Changing a nanobody against a DUF3343 domain-containing protein

The starting design was a 122-residue nanobody directed at a DUF3343 domain-containing protein from Chloroflexota. It could not be placed on the target with confidence, so there was no reliable picture of how it sat. All structures and outcomes described here were computed predictions, and none was measured in an experiment.

Target sequence: MESLYGVVLFHSTSHTLRAEKVLQKAGISCKLIPVPRHLSSDCGVCLRIKRADKEVVRRVLEAARLEIEGVHEI

Starting nanobody sequence: QVQLQESGGGLVQAGGSLRLSCAKSGRTYGILATGWFRQAPGKEREFVAAISWVTDKTNYADSVKGRFTILRDKGMNTAYLQMNSLEPEDTAVYYCAASETLKLDEDSFAFWGQGTQVTVSS

Predicted structure:
């Protein structure tokens, strides 16, 4: 059975921390975690989100003008 | 800081229609919702309608459901309130408001315009 989570990757730790604050302010559940070993990223941390929130997370971060490196289901 | 500018207010006869506009400018990033409120003389400000810029979900006060429609323009950062079947009790100063949350309830709005007068004559 597939995981109920996804991860959002960012270009830097400061992007990741800013994104965490934006998502929390918007009311979206997220958690800062190390980047999973099977993924490659420009920095070592990412945000774990609910898989169902993938689209709304993209749009909230876009509205905040926060570029993402990628989004992956896990 | 985000700046909100209302327009489109005026005088209209009962049964008529009016469209209000709210343009956002300045520091607009992070704004996730736009709402409309109104305040008649001697009354407290009341919620009218709200829309999410992200989800397109809407919320309406019961007193305006079926008569008012909140809309948004994808390209211009402008929200609209289409007001149909206007009644004298709709007379008020209408305020545009903005929120940094996905919630559309009246307590979520932190940024406010200066208001536009709507007067509905019998």
């Amino acid at each position: 059975m597939e995981s109920l989570y996804g991860v959002v990757l960012f270009h830097s730790t400061s992007h990741t921390l800013r994104a965490e604050k934006v998502l929390q302010k918007a009311g979206i559940s997220c958690k800062l975690i190390p980047v999973p070993r099977h993924l490659s990223s420009d920095c070592g941390v990412c945000l774990r989100i609910k898989r169902a929130d993938k689209e709304v997370v993209r749009r909230v971060l876009e509205a905040a003008r926060l570029e993402i490196e990628g989004v992956h289901e896990i | 800081q985000v700046q909100l500018q209302e327009s489109g207010g005026g005088l209209v006869q009962a049964g008529g229609s009016l469209r209000l506009s709210c343009a956002k400018s300045g520091r607009t990033y992070g704004i996730l919702a736009t709402g409309w409120f109104r305040q008649a003389p001697g009354k407290e400000r009341e919620f009218v309608a709200a829309i999410s810029w992200v989800t397109d979900k809407t919320n309406y006060a019961d007193s305006v459901k079926g008569r008012f429609t909140i809309l948004r323009d994808k390209g211009m950062n402008t929200a609209y309130l289409q007001m149909n079947s206007l009644e004298p009790e709709d007379t008020a100063v209408y305020y545009c408001a903005a929120s940094e949350t996905l919630k559309l309830d009246e307590d979520s709005f932190a940024f406010w315009g200066q208001g536009t007068q709507v007067t509905v004559s019998s």

Residues are numbered sequentially along each chain, without an antibody numbering scheme. Each mutant was made from the best design so far, called the current lead, and compared with it.

The first mutant, T55D/E100V, changed the binder's Thr55 in CDR2 and Glu100 in CDR3, neither of which had known contacts. There was reason to expect that the pair made binding weaker. The mutant could not be placed reliably either, so the cost of adding a negative charge to one loop and removing one from another went unexplained.

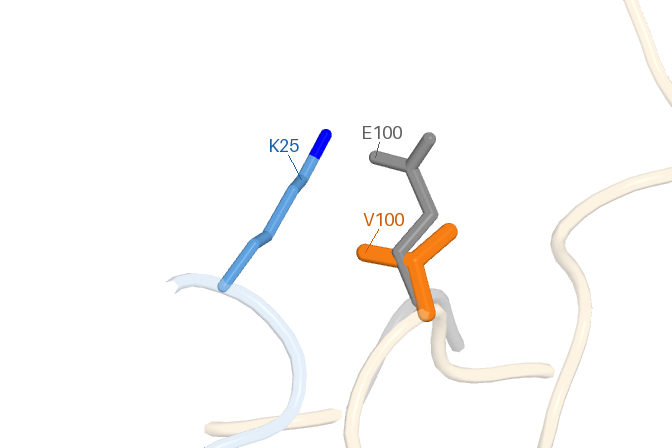
E100V is shown near the target's Lys25, with the old side chain in gray, the new one in orange and target residues in blue. Here and below, any dashes link polar atoms that lie close in one sampled model; only those that persist from model to model count as bonds in the text.

L32Y/T101V replaced Leu32 in CDR1 with a larger aromatic residue and took the hydroxyl from Thr101 in CDR3, again at positions with unknown partners. This combination tended to worsen predicted binding. No dependable pose emerged, and neither change could be blamed alone.

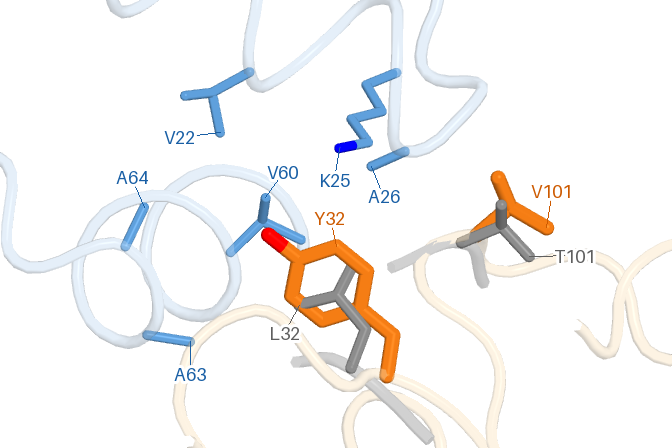
L32Y/T101V is shown with target residues including Lys25, Ala26, Val60 and Ala63.

Y29W/L32G enlarged the ring of the binder's Tyr29 and removed the side chain of Leu32, both in the still unplaced CDR1. With these changes, predicted affinity fell. The pose remained uncertain. Glycine could have loosened the loop, but its effect was inseparable from that of the tryptophan.

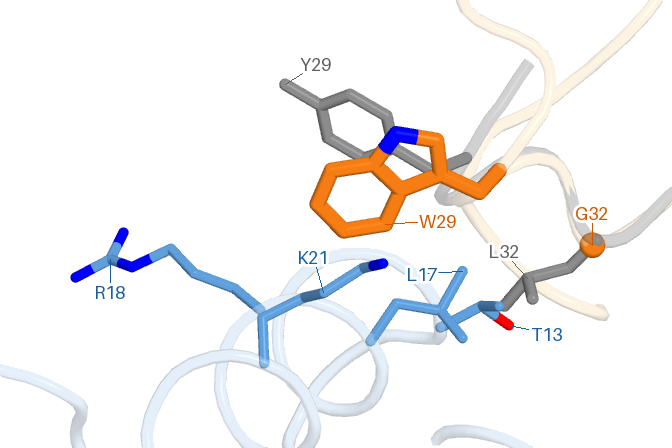
Y29W/L32G is shown with the target's Thr13, Leu17, Arg18 and Lys21, the old binder laid onto the new pose.

G30S/L32A gave Gly30 in CDR1 a small polar side chain and trimmed Leu32 to a methyl group, with no established contacts to guide expectations. Modelled binding showed a loss relative to the current lead. Lost backbone freedom or lost hydrophobic bulk might have contributed, but there was no trustworthy interface to check.

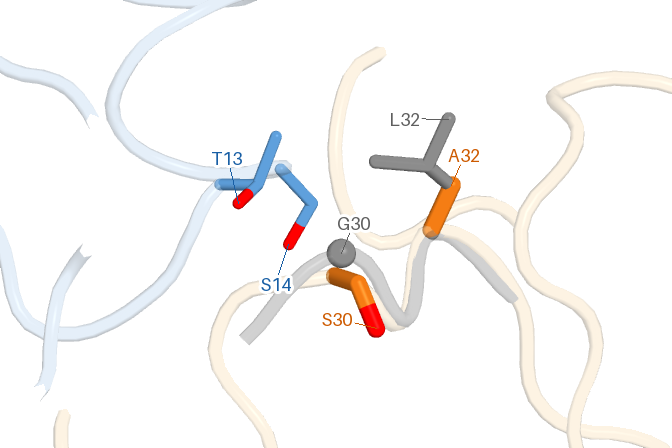
G30S/L32A is shown with the target's Thr13 and Ser14, the old binder laid onto the new pose.

L102S made a single change in CDR3, at a leucine whose partners were undefined. It appeared detrimental to predicted binding. Although the mutant's placement was also uncertain, the isolated change suggested that a hydrophobic side chain served this position better than a small polar one.

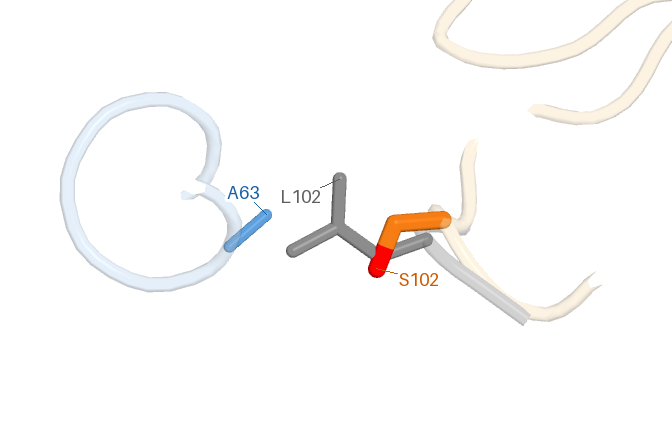
L102S is shown with the target's Ala63, the old binder laid onto the new pose.

Y29F removed only the hydroxyl from the binder's Tyr29, which had no assigned partner. There was reason to expect binding to be neither stronger nor weaker. The pose stayed unresolved, and the hydroxyl seemed to matter little in this background. The starting design remained the current lead.

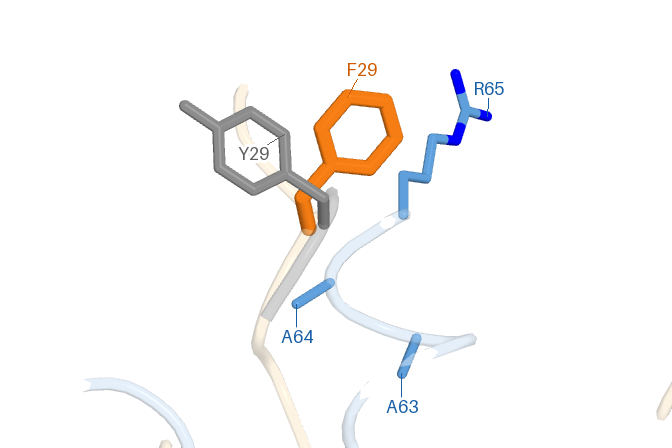
Y29F is shown with the target's Ala63, Ala64 and Arg65.

L32I exchanged the binder's Leu32, still without known contacts, for its isomer. This change tended to improve predicted binding, and the mutant became the current lead. The nanobody now had a credible pose, with Ile32 resting against Ala26 in a target helix. Isoleucine branches closer to the backbone than leucine, which may have shaped CDR1 or fitted this small nonpolar surface better.

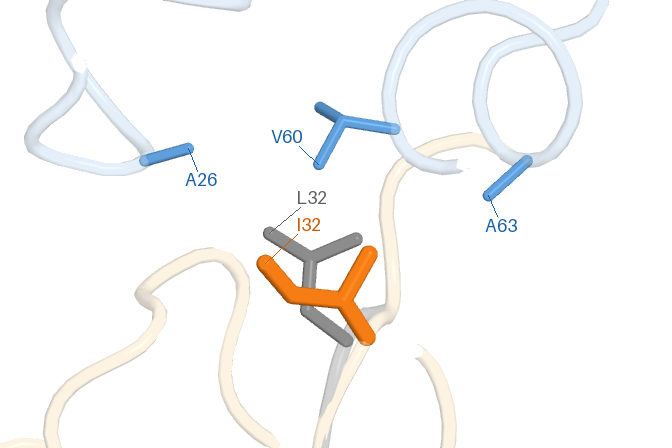
L32I is shown with the target's Ala26, Val60 and Ala63.

T55R/E100D altered two binder residues whose surroundings could now be described. Thr55 grazed the target's Val56, while Glu100 lay against the target's Lys25 and formed a salt bridge with it. When the binder carried both changes, its predicted affinity fell, and the pose became uncertain. Aspartate may have been too short to reach the lysine, or arginine may have been unwelcome beside the valine.

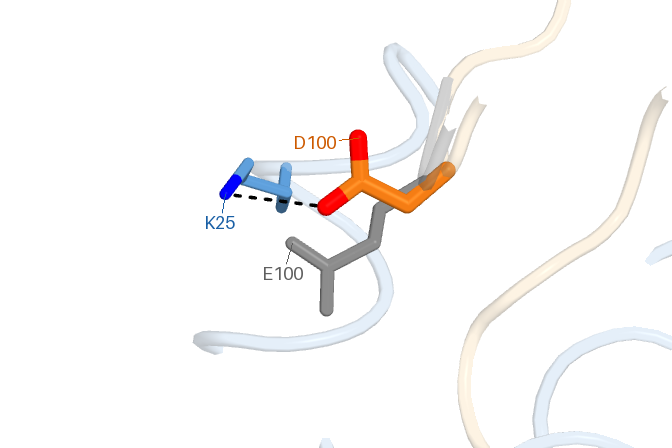
E100D is shown with the target's Lys25.

Y29F/E100S changed the same glutamate along with the binder's Tyr29, which lay against the target's Ala64 and Arg65 and hydrogen-bonded to the arginine. The computed result was a large loss of binding relative to the current lead, and no reliable pose survived. Polar contacts to two basic target residues were removed at once. Y29F had been neutral earlier, but only in a design without a settled pose, so serine could not take all the blame.

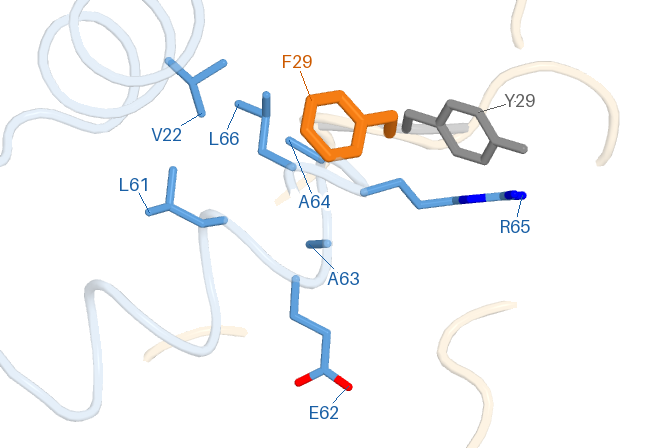
Y29F is shown with target residues including Ala63, Ala64 and Arg65, the mutant laid onto the earlier design's pose.

Y29E put an acid in place of the tyrosine that met the target's Ala64 and Arg65. It appeared beneficial to predicted binding and joined L32I in the current lead. Glu29 kept both neighbors and formed a salt bridge with Arg65, which lies in a target loop. Pairing opposite charges probably offered more than the neutral hydrogen bond had.

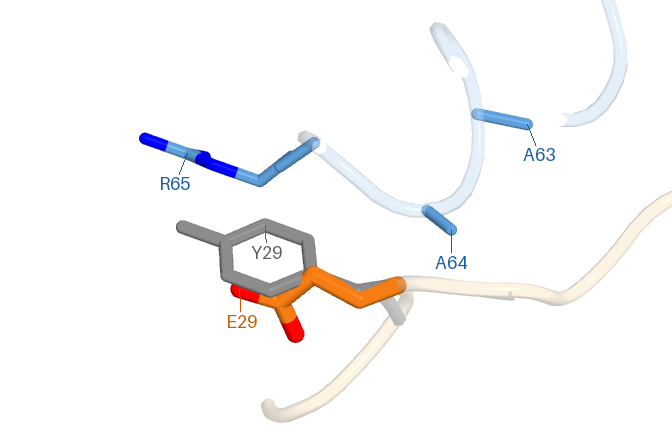
Y29E is shown with the target's Ala63, Ala64 and Arg65.

I32Q/L102N made two hydrophobic binder residues polar. In the current lead, Ile32 only brushed the target's Ala26, Val60 and Ala63. Leu102 nestled against the target's Ala26, Ile28 and Val56, with a hydrogen bond joining its backbone to that of Ala26. There was reason to expect much weaker binding, and the mutant lacked a dependable pose. Amides probably suited this nonpolar patch poorly, since burying them costs hydrogen bonds to water. That reading agreed with L102S.

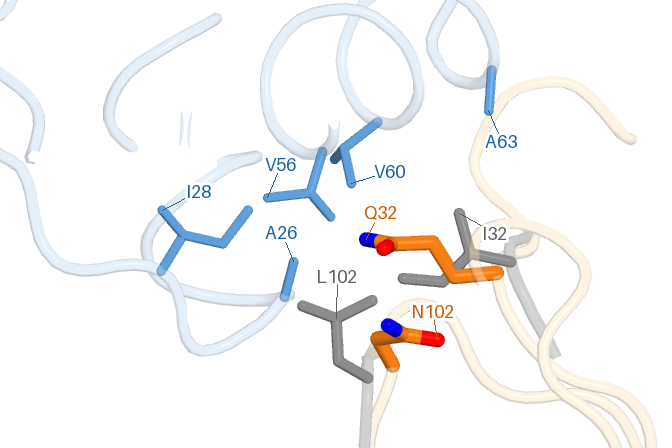
I32Q/L102N is shown with the target's Ala26, Ile28, Val56, Val60 and Ala63, the mutant laid onto the earlier design's pose.

I32L/T55S restored the original leucine and removed a methyl group from Thr55. Both old residues made only light contact, Ile32 with the target's Ala26, Val60 and Ala63, and Thr55 with its Val56. The pair tended to worsen predicted binding greatly, leaving the placement uncertain. Such slight contacts hardly explained the drop. Together with L32I, it suggested that isoleucine helped hold the loop's shape, although T55S may have contributed.

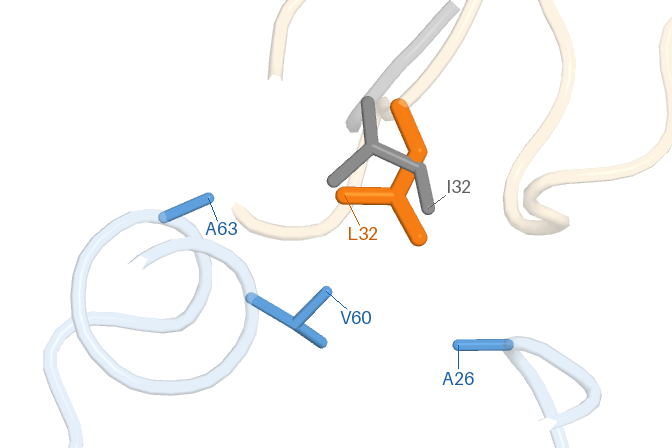
I32L is shown with the target's Ala26, Val60 and Ala63.

E29D/I31E shortened the CDR1 acid that paired with the target's Arg65 and added another at Ile31, which skimmed the target's Ala63. With both in place, predicted affinity fell sharply and the pose was no longer credible. Aspartate may have missed the arginine, or the new charge may have sat badly near the alanine. More negative charge in this loop was not enough in itself.

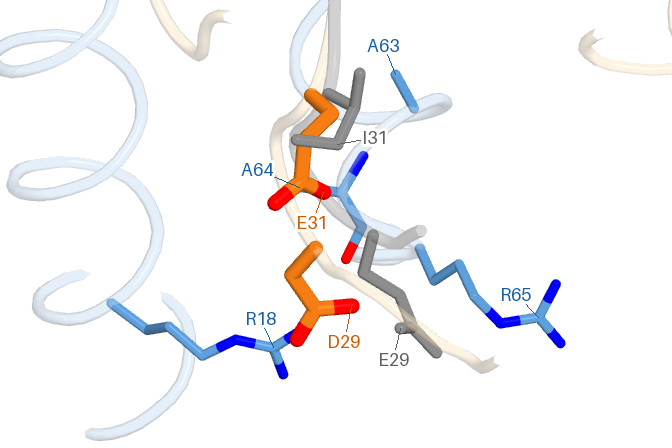
E29D/I31E is shown with the target's Arg18, Ala63, Ala64 and Arg65.

G30L/T101D changed the binder's Gly30, whose backbone hydrogen-bonded to that of the target's Ala63, and Thr101, which lightly met the target's Lys25 and Ala26. Modelled binding showed a heavy loss against the current lead, with no convincing placement. Leucine might have crowded the close approach of the two backbones, though the added charge in CDR3 was another possible cause.

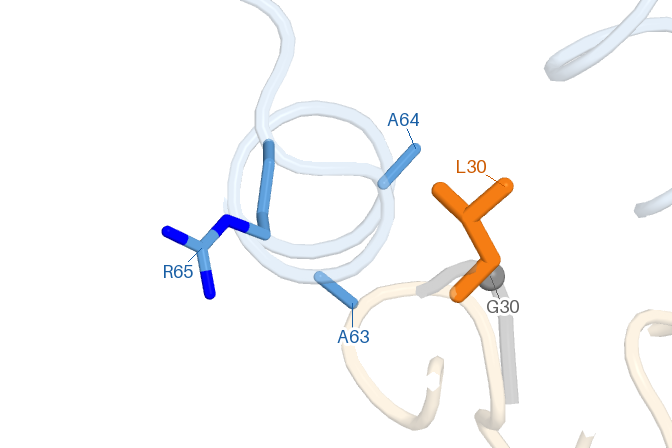
G30L is shown with the target's Ala63, Ala64 and Arg65, the mutant laid onto the earlier design's pose.

E100M replaced the binder's salt-bridge partner for the target's Lys25 with a long, uncharged side chain. It appeared strongly detrimental to predicted binding, and the pose became unreliable. Because the change came alone, it suggested that this particular lead depended on the charge pair.

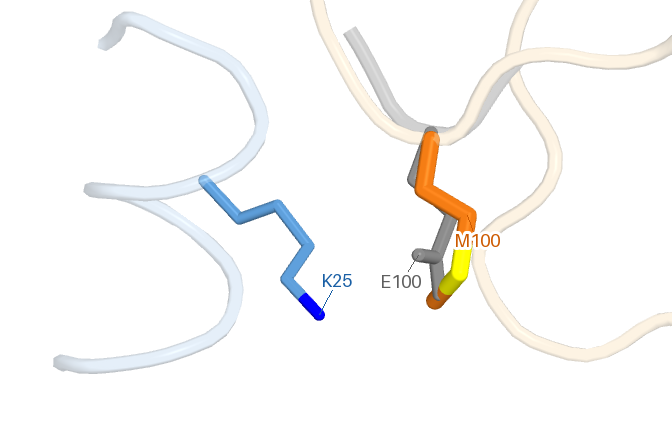
E100M is shown with the target's Lys25, the mutant laid onto the earlier design's pose.

V54Q/E100N changed that glutamate together with Val54 in CDR2. The valine sat against Val56, Arg59 and Val60 on a target helix, and its backbone hydrogen-bonded to Arg59. There was reason to expect far weaker binding from this mutant, which could not be positioned with confidence. It gave up the charge pair and brought a polar group toward two target valines, and either could have been costly.

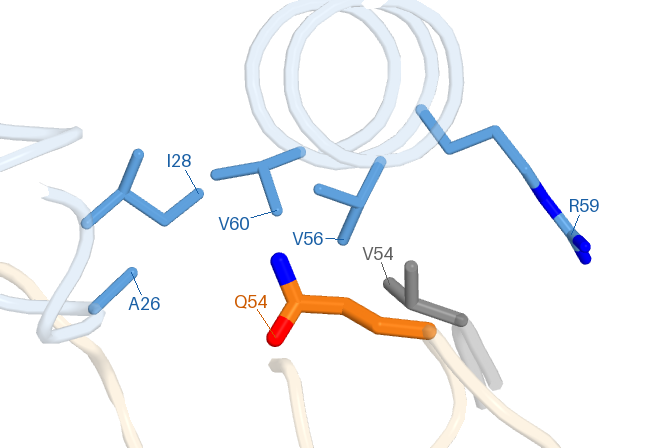
V54Q is shown with the target's Ala26, Ile28, Val56, Arg59 and Val60, the mutant laid onto the earlier design's pose.

T34A/A110D changed Thr34 in CDR1 and Ala110 in CDR3, neither of which had a lasting contact with the target. The pair tended to improve predicted binding, and both changes passed into the current lead. The new residues made no consistent contact either, so the interface did not explain the gain. An indirect effect on loop shape or overall charge was possible, but neither change was tested alone.

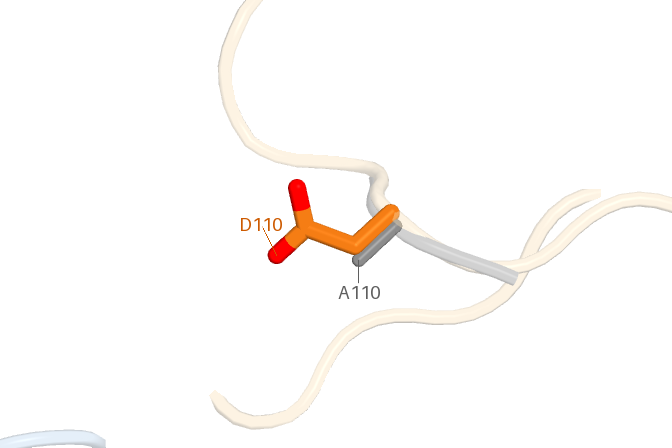
A110D is shown with no target residue close enough to be drawn.

V54I/E100M enlarged the binder's valine facing the target's Val56, Arg59 and Val60, and again replaced the glutamate paired with its Lys25. With both changes, predicted affinity rose, and this mutant became the current lead. Ile54 kept the valine's partners and backbone hydrogen bond. Met100 lay against Lys25 without a salt bridge, while the binder's Leu102 lost its packing against the target's Ala26 and Val56.

Isoleucine may have covered the helix more fully, and methionine could lie along the hydrocarbon part of the lysine. Since E100M alone had fared badly, V54I, the intervening T34A/A110D or both probably made the salt bridge dispensable. A change's effect could evidently depend on its background.

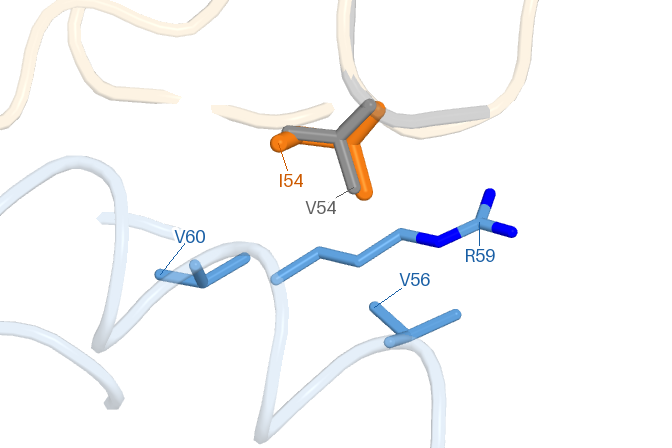
V54I is shown with the target's Val56, Arg59 and Val60.

W53F reduced the aromatic ring of Trp53 in CDR2, which had no persistent target contact. Computed binding came out about level with the current lead, and the change was not kept. Phe53 also stayed clear of the target, consistent with a position that tolerated either ring. The binder's Leu102 regained contact with the target's Val56, without evident benefit.

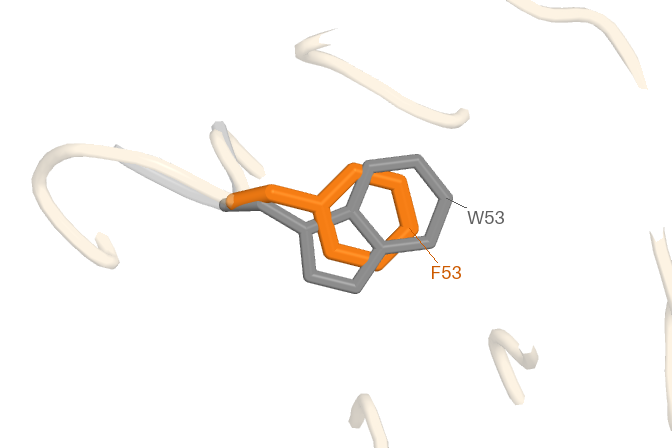
W53F is shown with no target residue close enough to be drawn.

The best design overall carried Y29E/L32I/T34A/V54I/E100M/A110D. Its predicted binding was far better than that of the starting design, although the modelled interface was only moderately confident.

Final nanobody sequence: QVQLQESGGGLVQAGGSLRLSCAKSGRTEGIIAAGWFRQAPGKEREFVAAISWITDKTNYADSVKGRFTILRDKGMNTAYLQMNSLEPEDTAVYYCAASMTLKLDEDSFDFWGQGTQVTVSS

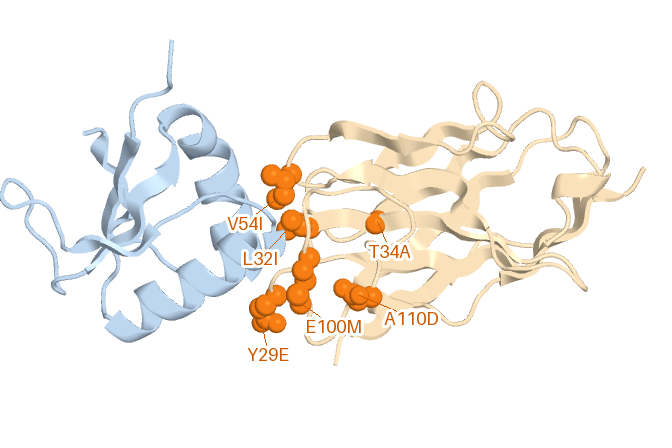
The whole final complex is shown with the target in pale blue, the binder in pale orange and the side chains that differ from the start as orange spheres.

For this target, the predictions favored covering a largely nonpolar, mostly helical surface bordered by basic residues. In CDR1, they favored Glu29 paired with the target's Arg65, Gly30 bonded backbone to backbone with its Ala63, and isoleucine at position 32 despite its modest contacts. In CDR2, they favored a branched hydrophobic residue at position 54 against the target's Val56, Arg59 and Val60. The framework's Met76, never varied, also rested on the target's Ala63.

In CDR3, the binder's Thr101 and Leu102 both hydrogen-bonded to the backbone of the target's Ala26, and the leucine also covered its Ile28. Binder position 100 seemed to need a long side chain beside the target's Lys25, either glutamate or, in the later background, methionine. Ala34 and Asp110 were favored as a pair, away from the interface.

The predictions argued against polar replacements for the binder's Leu102 and against returning Ile32 to leucine. They also cautioned against shorter side chains at binder positions 29 and 100, bulk at 30, and polar groups at 31, 32 and 54, though those warnings came from paired changes and were less certain.